The binder covers a patch of the amidotransferase component of an actinomycete anthranilate synthase. The surface consists of exposed strands and their adjoining loops, with a helix at one side, and it mixes rings, backbone groups and positive charges.

Target sequence: MSRPTVAVIDNYDSFTYNLVHYLAELGADPRVFRNDETTIDKLAGHDLLVISPGPCTPTEAGISMDAVKSLSGAMPILGVCLGHQSIAAAFGADVVRTAPVHGKTARISHDNTGVLSGLPDPFTATRYHSLVVDPASFPPELVPNAWVDGLVMGLRHREHPTFGVQFHPESVLSTEGKQLIANFLESGND

Starting binder, 65 residues: RNYDNLSQAELKRIFYNFVYGTWPGIKYKLKKIEYAHEGDYSFFHAEFLYEWDGKTEEDDIDFQL

Predicted structure:
């Protein structure tokens, strides 16, 4: 199979390099675009889309929400942290404040669907966040599929290969992160 | 990337840029920061106070740039 191209929306995040590194290690061709320096057409020219972590909220994440609205269903999408929140917001869910998590590992429980398929239940991952998707605000298109202590840690679209995770699979302390990203890359296969 | 020769002032700037970039709207006060190595793994270690729910809390973080 030819090397899949992955557009990576960089939300001005220090962790984007780790995501790019894992994508390249798994045989993909990642291409990074700042969230305010690209267009839907440029992103659509790739096989898959990844939306990075970043500061602030989905409405302050440049093209991230518009990319989800335009491209979900047209190409596979993985959103990480802010990217996960941007997916949720693009479909009408609320992103709300929670007690901050300062880079601590947690035991992520999950339902073995989407990018979480075949991962141990639970597995260890790192979290850096003070925002979460409000579980009561989930629209009919999205399904929460991972949790820690009642907080939503992952989601998938019911129909599209569109996936989000609140935790950081690119962290060296997230033991299943590389496999999660491999699962995402495989979702681009027919 | 090699951060071994940074001054305490430079490390302090790295901490505040990181936390205010990652958790905007939360008030932080740095207690200690260092750049550390554990085998081939290198990271910043910081200990700090933050304000949440009307209380001052203490925490620590290991992070990379």
């Amino acid at each position: 199979m030819s090397r899949p191209t992955v557009a990576v929306i960089d939300n001005y995040d220090s962790f984007t390099y780790n995501l790019v590194h894992y994508l390249a290690e798994l045989g993909a061709d990642p291409r990074v675009f700042r969230n305010d320096e690209t267009t839907i057409d440029k992103l659509a020219g790739h096989d898959l889309l990844v939306i990075s972590p970043g500061p602030c909220t989905p409405t302050e994440a440049g093209i991230s929400m518009d990319a989800v609205k335009s491209l979900s269903g047209a190409m596979p999408i993985l959103g990480v942290c802010l990217g996960h929140q941007s997916i949720a917001a693009a479909f009408g869910a609320d992103v709300v404040r929670t007690a901050p998590v300062h880079g601590k590992t947690a035991r992520i429980s999950h339902d073995n669907t989407g990018v979480l398929s075949g991962l141990p239940d639970p597995f260890t991952a790192t979290r850096y966040h003070s925002l979460v998707v409000d579980p009561a605000s989930f629209p009919p298109e999205l399904v929460p599929n991972a949790w820690v202590d009642g907080l939503v840690m992952g989601l998938r679209h019911r129909e599209h290969p569109t996936f989000g995770v609140q935790f950081h699979p690119e962290s060296v302390l997230s033991t299943e992160g590389k496999q999660l990203i491999a699962n995402f890359l495989e979702s681009g296969n027919d | 990337r090699n951060y071994d020769n940074l001054s305490q002032a430079e490390l302090k700037r790295i901490f505040y840029n990181f936390v205010y970039g990652t958790w905007p709207g939360i008030k932080y006060k740095l207690k200690k920061i260092e750049y550390a190595h554990e085998g081939d793994y290198s990271f910043f270690h910081a200990e700090f106070l933050y304000e949440w729910d009307g209380k001052t809390e203490e925490d620590d973080i290991d992070f990379q740039l």

The structures and binding changes described here are computer predictions, not laboratory measurements.

At the start, binder W23, Y28, F48, Y50 and I61 surround target H102, while the binder's third strand hydrogen-bonds to target K104 and Y128. Each design makes one or two swaps in the parent, the best binder up to that point.

## Design 1: G21R

Binder G21, in the helix, only grazes target P55 and C56. My guess from the prediction is that G21R leaves binding about unchanged, so the parent stays. The arginine hydrogen-bonds to the backbone of target Y12, perhaps only repaying the cost of immobilizing a flexible side chain.

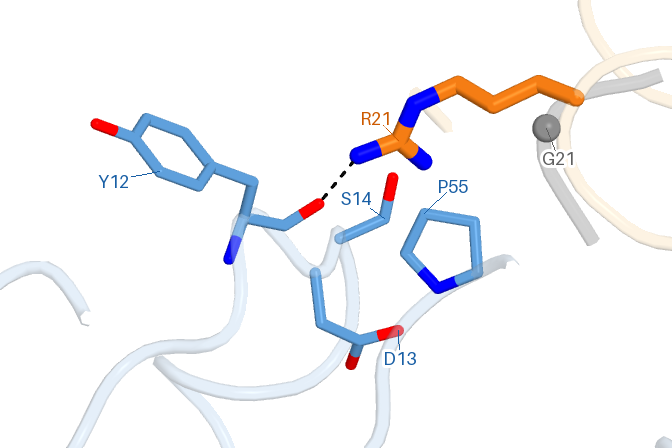
G21R near target Y12, D13, S14 and P55, with the old side chain gray, the new one orange and target residues blue. Each close-up shows one of several predicted models, with close polar atoms joined by dashes; some don't hold up in repeat predictions, and the text doesn't count them.

## Design 2: Q64F

Q64, in the binder's tail, brushes target S14, F15 and N18. Versus the parent, Q64F is predicted to bind about equally well and is not kept. The ring only skims target V172, probably burying too little surface to matter.

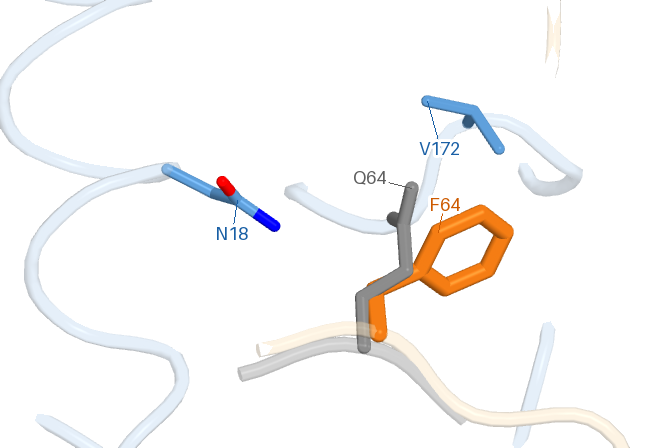
Q64F with target N18 and V172.

## Design 3: F18W+F63Y

Binder helix residue F18 lightly touches target S14, F15 and Y128, while F63, on the third strand, has no consistent partner. Compared with the parent, F18W+F63Y produces looser predicted binding and is dropped. The tryptophan meets target Y128 and the tyrosine target F15, but binder I61 loses target H102. The larger rings may gain outer contacts at a central one's expense.

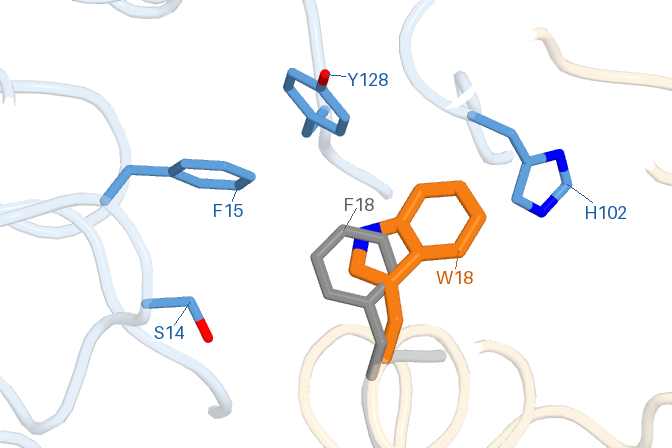
F18W with target S14, F15, H102 and Y128.

## Design 4: P24I+D60E

Binder loop residue P24 grazes target C56 and R97. D60, on the third strand, holds target K104 by a backbone hydrogen bond and a salt bridge. Against the parent, P24I+D60E wins on predicted affinity and becomes the new parent.

I24 nestles against target P55, C56 and L131 and hydrogen-bonds through its backbone to target S130. Binder E60 keeps the backbone bond but not the salt bridge, and binder T22 and I26 gain contacts. Better loop packing is a tempting explanation, but this pair cannot show which swap helps.

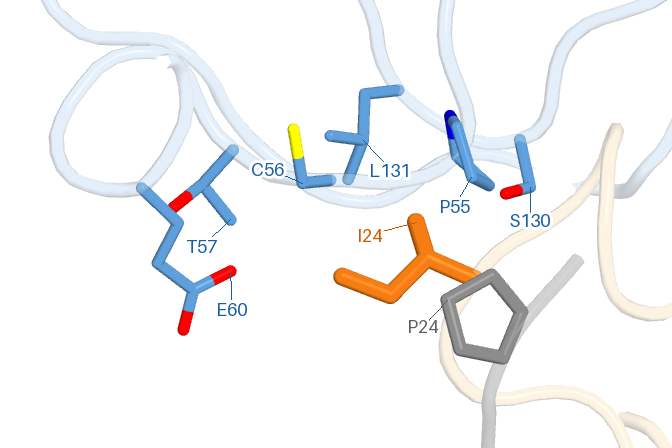
P24I with target P55, C56, S130 and L131.

## Design 5: F48Y+Q64Y

F48, on the binder's second strand, rests against target H102, and binder Q64 now brushes target V172. With F48Y+Q64Y introduced, predicted affinity falls sharply, and the parent stands. The binder can no longer be placed reliably. Since position 64 tolerates phenylalanine, I suspect an awkwardly buried hydroxyl at 48, though neither swap is isolated.

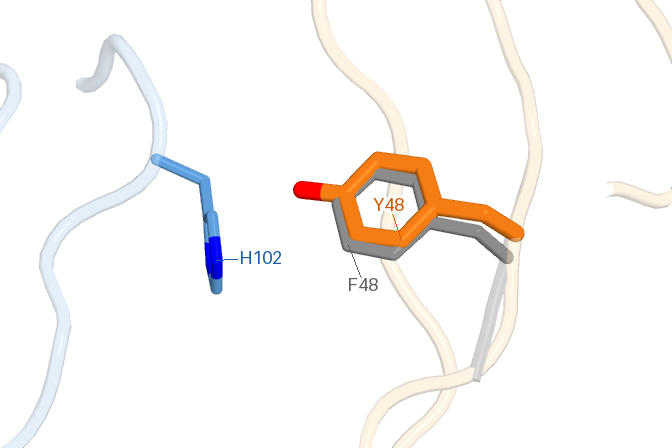
F48Y with target H102.

## Design 6: Y50K

Y50, also on the binder's second strand, lies against target P100 and H102. My guess from the prediction is that Y50K greatly weakens binding, so it is discarded. Again no dependable binding arrangement emerges. A flexible, charged lysine is probably a poor substitute for a flat face against these two rings.

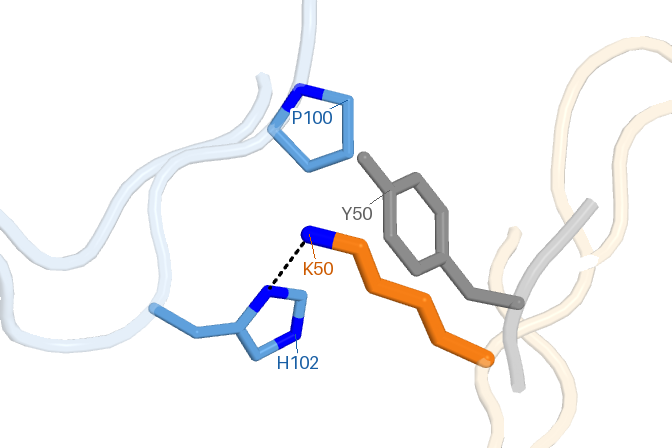
Y50K with target P100 and H102.

## Design 7: D59E

D59, on the binder's third strand, hydrogen-bonds to target H102 and forms a salt bridge with target K104. Versus the parent, D59E is predicted to bind worse and is left behind. Glutamate keeps both interactions and leans on both partners, but binder I61 loses target Y128. The extra carbon may nudge the strand out of place.

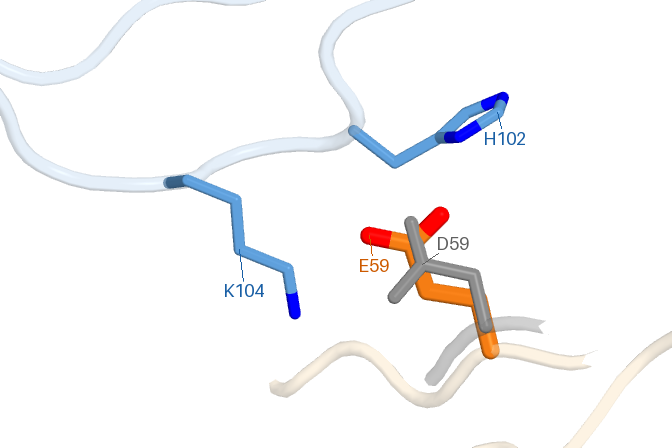
D59E with target H102 and K104.

## Design 8: W23Y

Binder loop residue W23 sits against target V101, H102, Y128 and H129 and hydrogen-bonds to the V101 backbone. Compared with the parent, W23Y produces tighter predicted binding and is carried forward.

Tyrosine keeps those contacts and adds target P100. Binder D62 regains its backbone bond to target Y128, although binder T22 loses a bond to target S14 and binder I26 leaves target S130. The slimmer ring seems to fit better while still offering a hydrogen-bond donor.

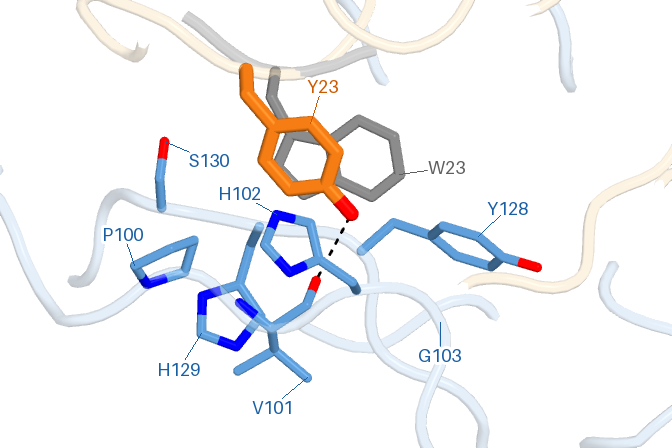
W23Y with target P100, V101, H102, Y128 and H129.

## Design 9: Y20D

Binder helix residue Y20 makes only glancing contact with target P55. Against the parent, Y20D roughly ties on predicted affinity and is not adopted. Aspartate finds no lasting partner, while binder G21 gains a backbone bond to target C56. The ring apparently contributes little here.

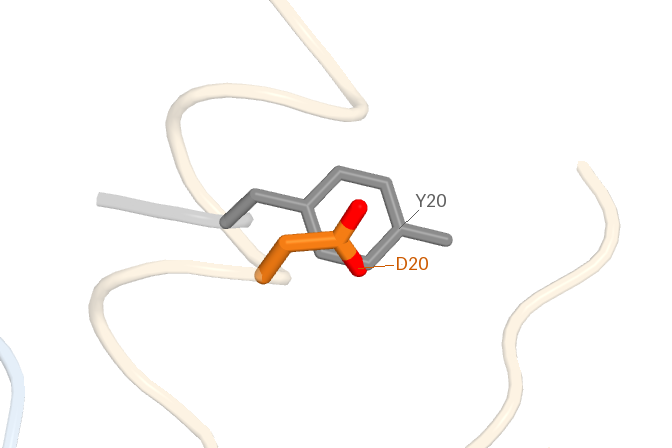
Y20D, with no target residue close enough to be drawn.

## Design 10: G25A

G25, in the binder loop, just reaches target R97. With G25A introduced, predicted affinity holds about steady, and the parent remains. Alanine touches that arginine just as lightly, and binder I24 loses a backbone bond to it. There seems to be room for a methyl group but no reward.

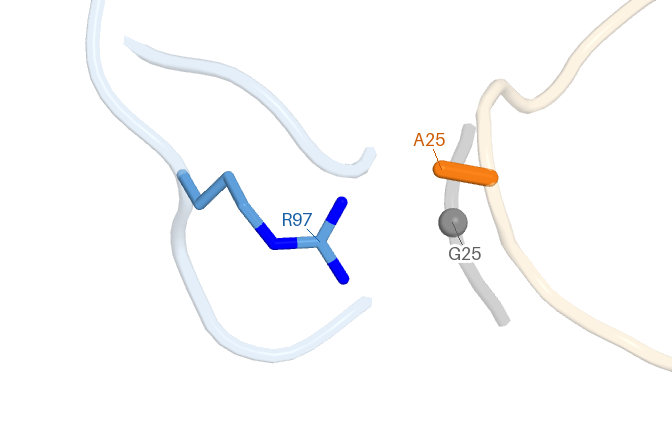
G25A with target R97.

## Design 11: Y23R+F63Y

Binder Y23 contacts target P100, V101, H102, Y128 and H129, while binder F63 skims target Y128. My guess from the prediction is that Y23R+F63Y weakens binding severely, so it is dropped.

The binder shifts, leaving R23 against target P55 and Y63 against target F15 and Y128. Binder Y20 gains contacts, but binder I24, Y41 and D62 lose some. Removing the well-enclosed ring at 23 is the likelier cause, although F63Y may contribute.

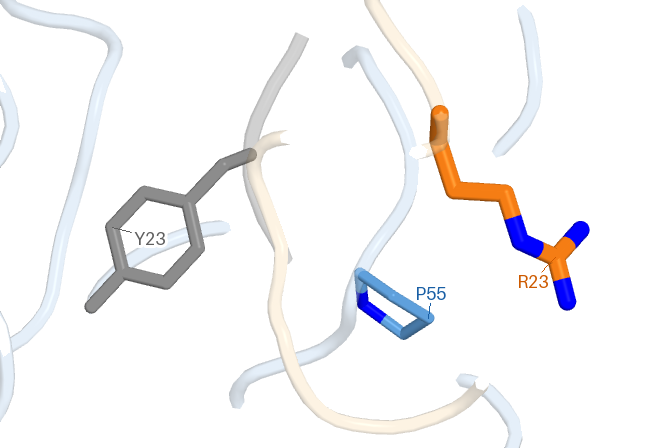
Y23R with target P55, showing the old binder laid onto the new pose.

## Design 12: I24L

Binder I24 rests on target C56 and L131, with a backbone bond to target R97. Versus the parent, I24L is predicted to bind about equally well and is not retained. Leucine gives up C56, keeps the other contacts and adds a backbone bond to target S130, apparently an even trade.

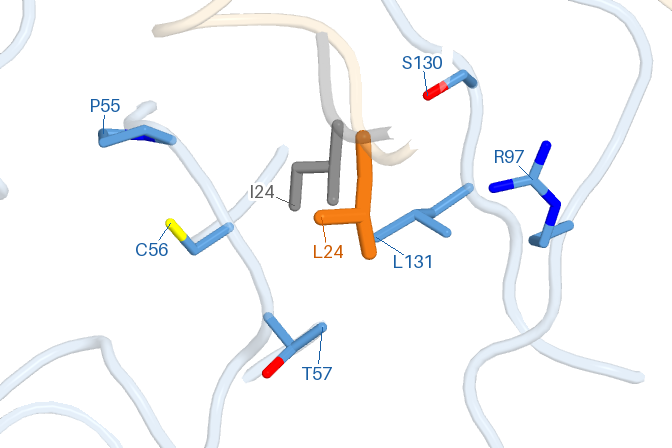
I24L with target C56, R97, S130 and L131.

## Design 13: E60P+L65E

Binder E60 bonds to target K104 through its backbone, and the terminal L65 grazes target S14. Compared with the parent, E60P+L65E produces roughly equivalent predicted binding, so the parent stays. Both contacts persist. Proline has no backbone NH, so the bond at 60 presumably uses the carbonyl, and an acidic side chain seems unnecessary.

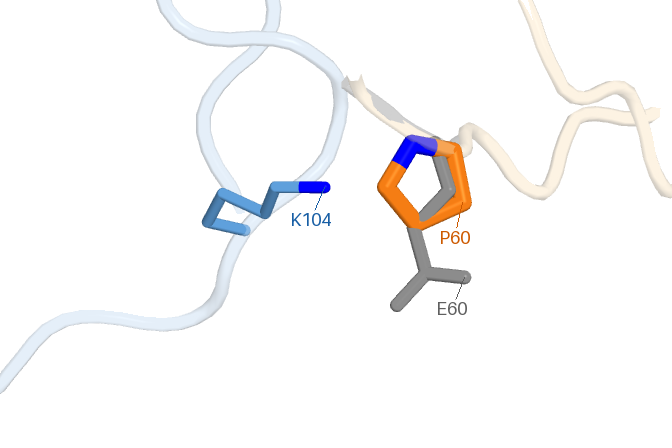
E60P with target K104.

## Design 14: I24P

Binder I24 still contacts target C56, L131 and R97, and this swap restores the starting residue. Against the parent, I24P wins on predicted affinity and takes its place.

Proline keeps C56 and the backbone bond to R97 but gives up L131. Binder G21 gains a backbone bond to target C56, while binder F18 leaves target F15. Proline's rigidity may hold the loop in a favorable shape. This hints that D60E drove the gain in design 4, though position 23 has changed since then.

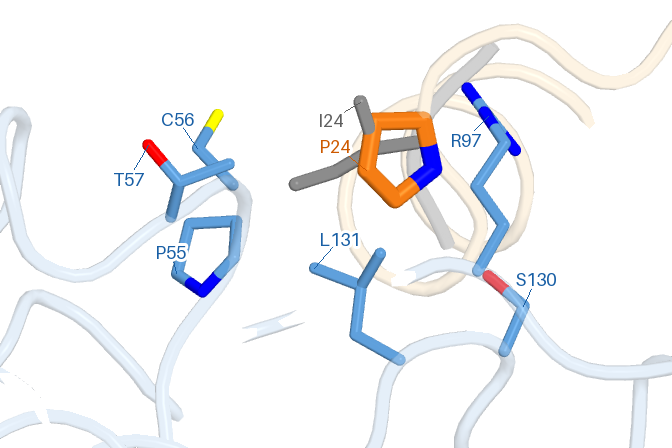
I24P with target C56, R97 and L131.

## Design 15: F18L+I26V

Binder F18 leans on target Y128, and binder loop residue I26 on target P100. With F18L+I26V introduced, predicted affinity falls, and the pair is discarded. Leucine meets target F15 instead, valine keeps P100, and binder Q64 loses a backbone bond to target S14. Either smaller side chain could leave the interface less well filled.

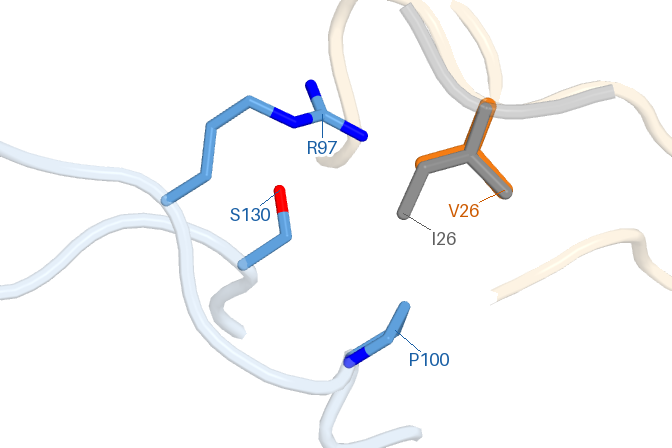
I26V with target R97, P100 and S130.

## Design 16: F18Y+Q64R

Binder F18 contacts target Y128, and the backbone of binder Q64 bonds to target S14. My guess from the prediction is that F18Y+Q64R weakens binding substantially, so the parent is kept.

R64 retains its bond and reaches target F15, and binder P24 gains target L131. However, Y18 only grazes target Y128, binder T22 and D62 lose that residue, and binder Y41 leaves target V172. Disruption around Y128 could explain the decline, whichever swap causes it.

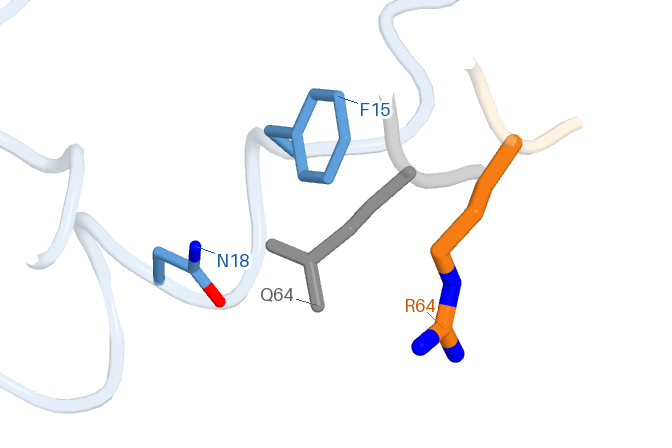
Q64R with target F15 and N18.

## Design 17: I61N

I61, on the binder's third strand, lies against target H102 and Y128. Versus the parent, I61N is predicted to bind worse and is set aside. Asparagine hydrogen-bonds to the backbone of target H102 and G103 and touches target K104. Binder F63 moves onto both rings, while binder D62 and Q64 lose backbone bonds. The new contacts apparently cannot replace the isoleucine's nonpolar fit.

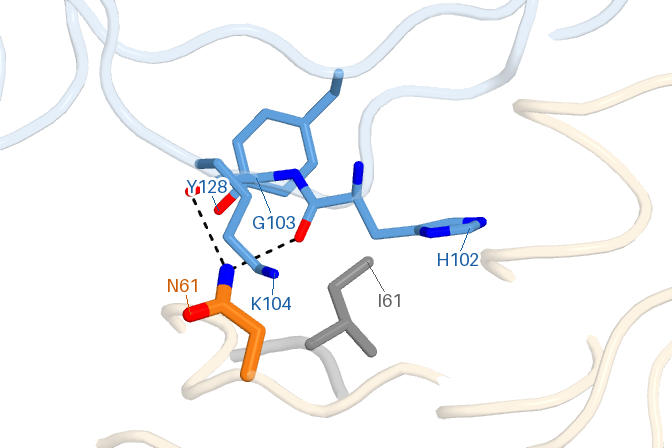
I61N with target H102, G103, K104 and Y128.

## Design 18: P24D+I61L

Binder P24 contacts target C56 and R97, while binder I61 sits against target H102 and Y128. Compared with the parent, P24D+I61L produces looser predicted binding and is not kept.

Leucine preserves both ring contacts. D24 forms a salt bridge with target R97 but approaches the target's own E60, and binder G21, T22 and Y23 each lose contact with a partner. Charge repulsion or a floppier loop may be responsible, though leucine's different shape could also matter.

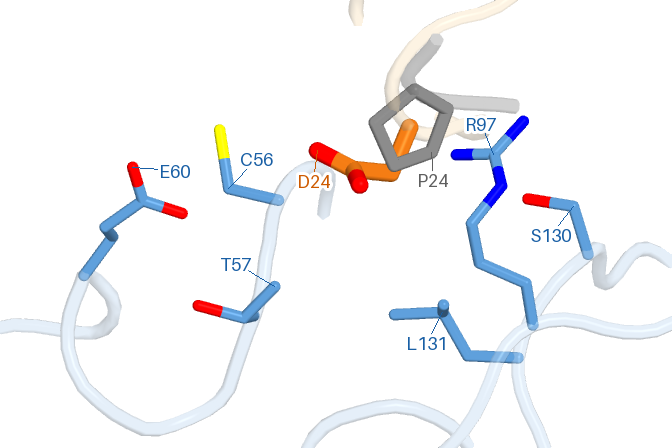
P24D with target C56, E60, R97 and S130.

## What this target wants

The best binder overall is design 14, which differs from the start by W23Y+D60E. It is predicted to bind far better, with a confidently modelled interface.

Final sequence: RNYDNLSQAELKRIFYNFVYGTYPGIKYKLKKIEYAHEGDYSFFHAEFLYEWDGKTEEDEIDFQL

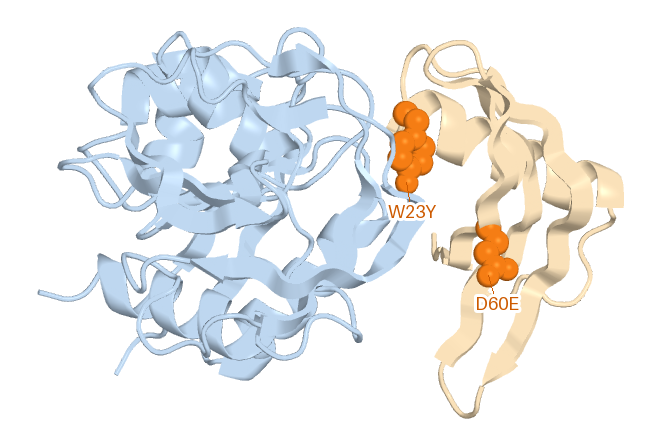
The final complex, with the target pale blue, the binder pale orange and side chains that differ from the start as orange spheres.

The predictions favor a snug, largely aromatic enclosure of target P100, H102 and Y128. On the binder, that means tyrosine at 23 in preference to tryptophan, an aromatic ring at 50 and nonpolar isoleucine at 61. F18, I26 and F48 are worth retaining, although they are only changed in pairs. Y28, Y41 and W52 also contact the target but remain untested.

Around this core, the predictions favor proline at binder position 24 and the short aspartate at 59, which reaches target H102 and K104. Binder positions 60 and 62 supply backbone bonds, and 60 appears not to need a salt bridge. Positions 20, 21, 25, 64 and 65 tolerate some swaps without predicted gain.

The predictions argue against replacing the core rings with charges, making 61 polar or lengthening 59. A new hydrogen bond or salt bridge appears to be a poor bargain if it unsettles the packing around target H102 and Y128.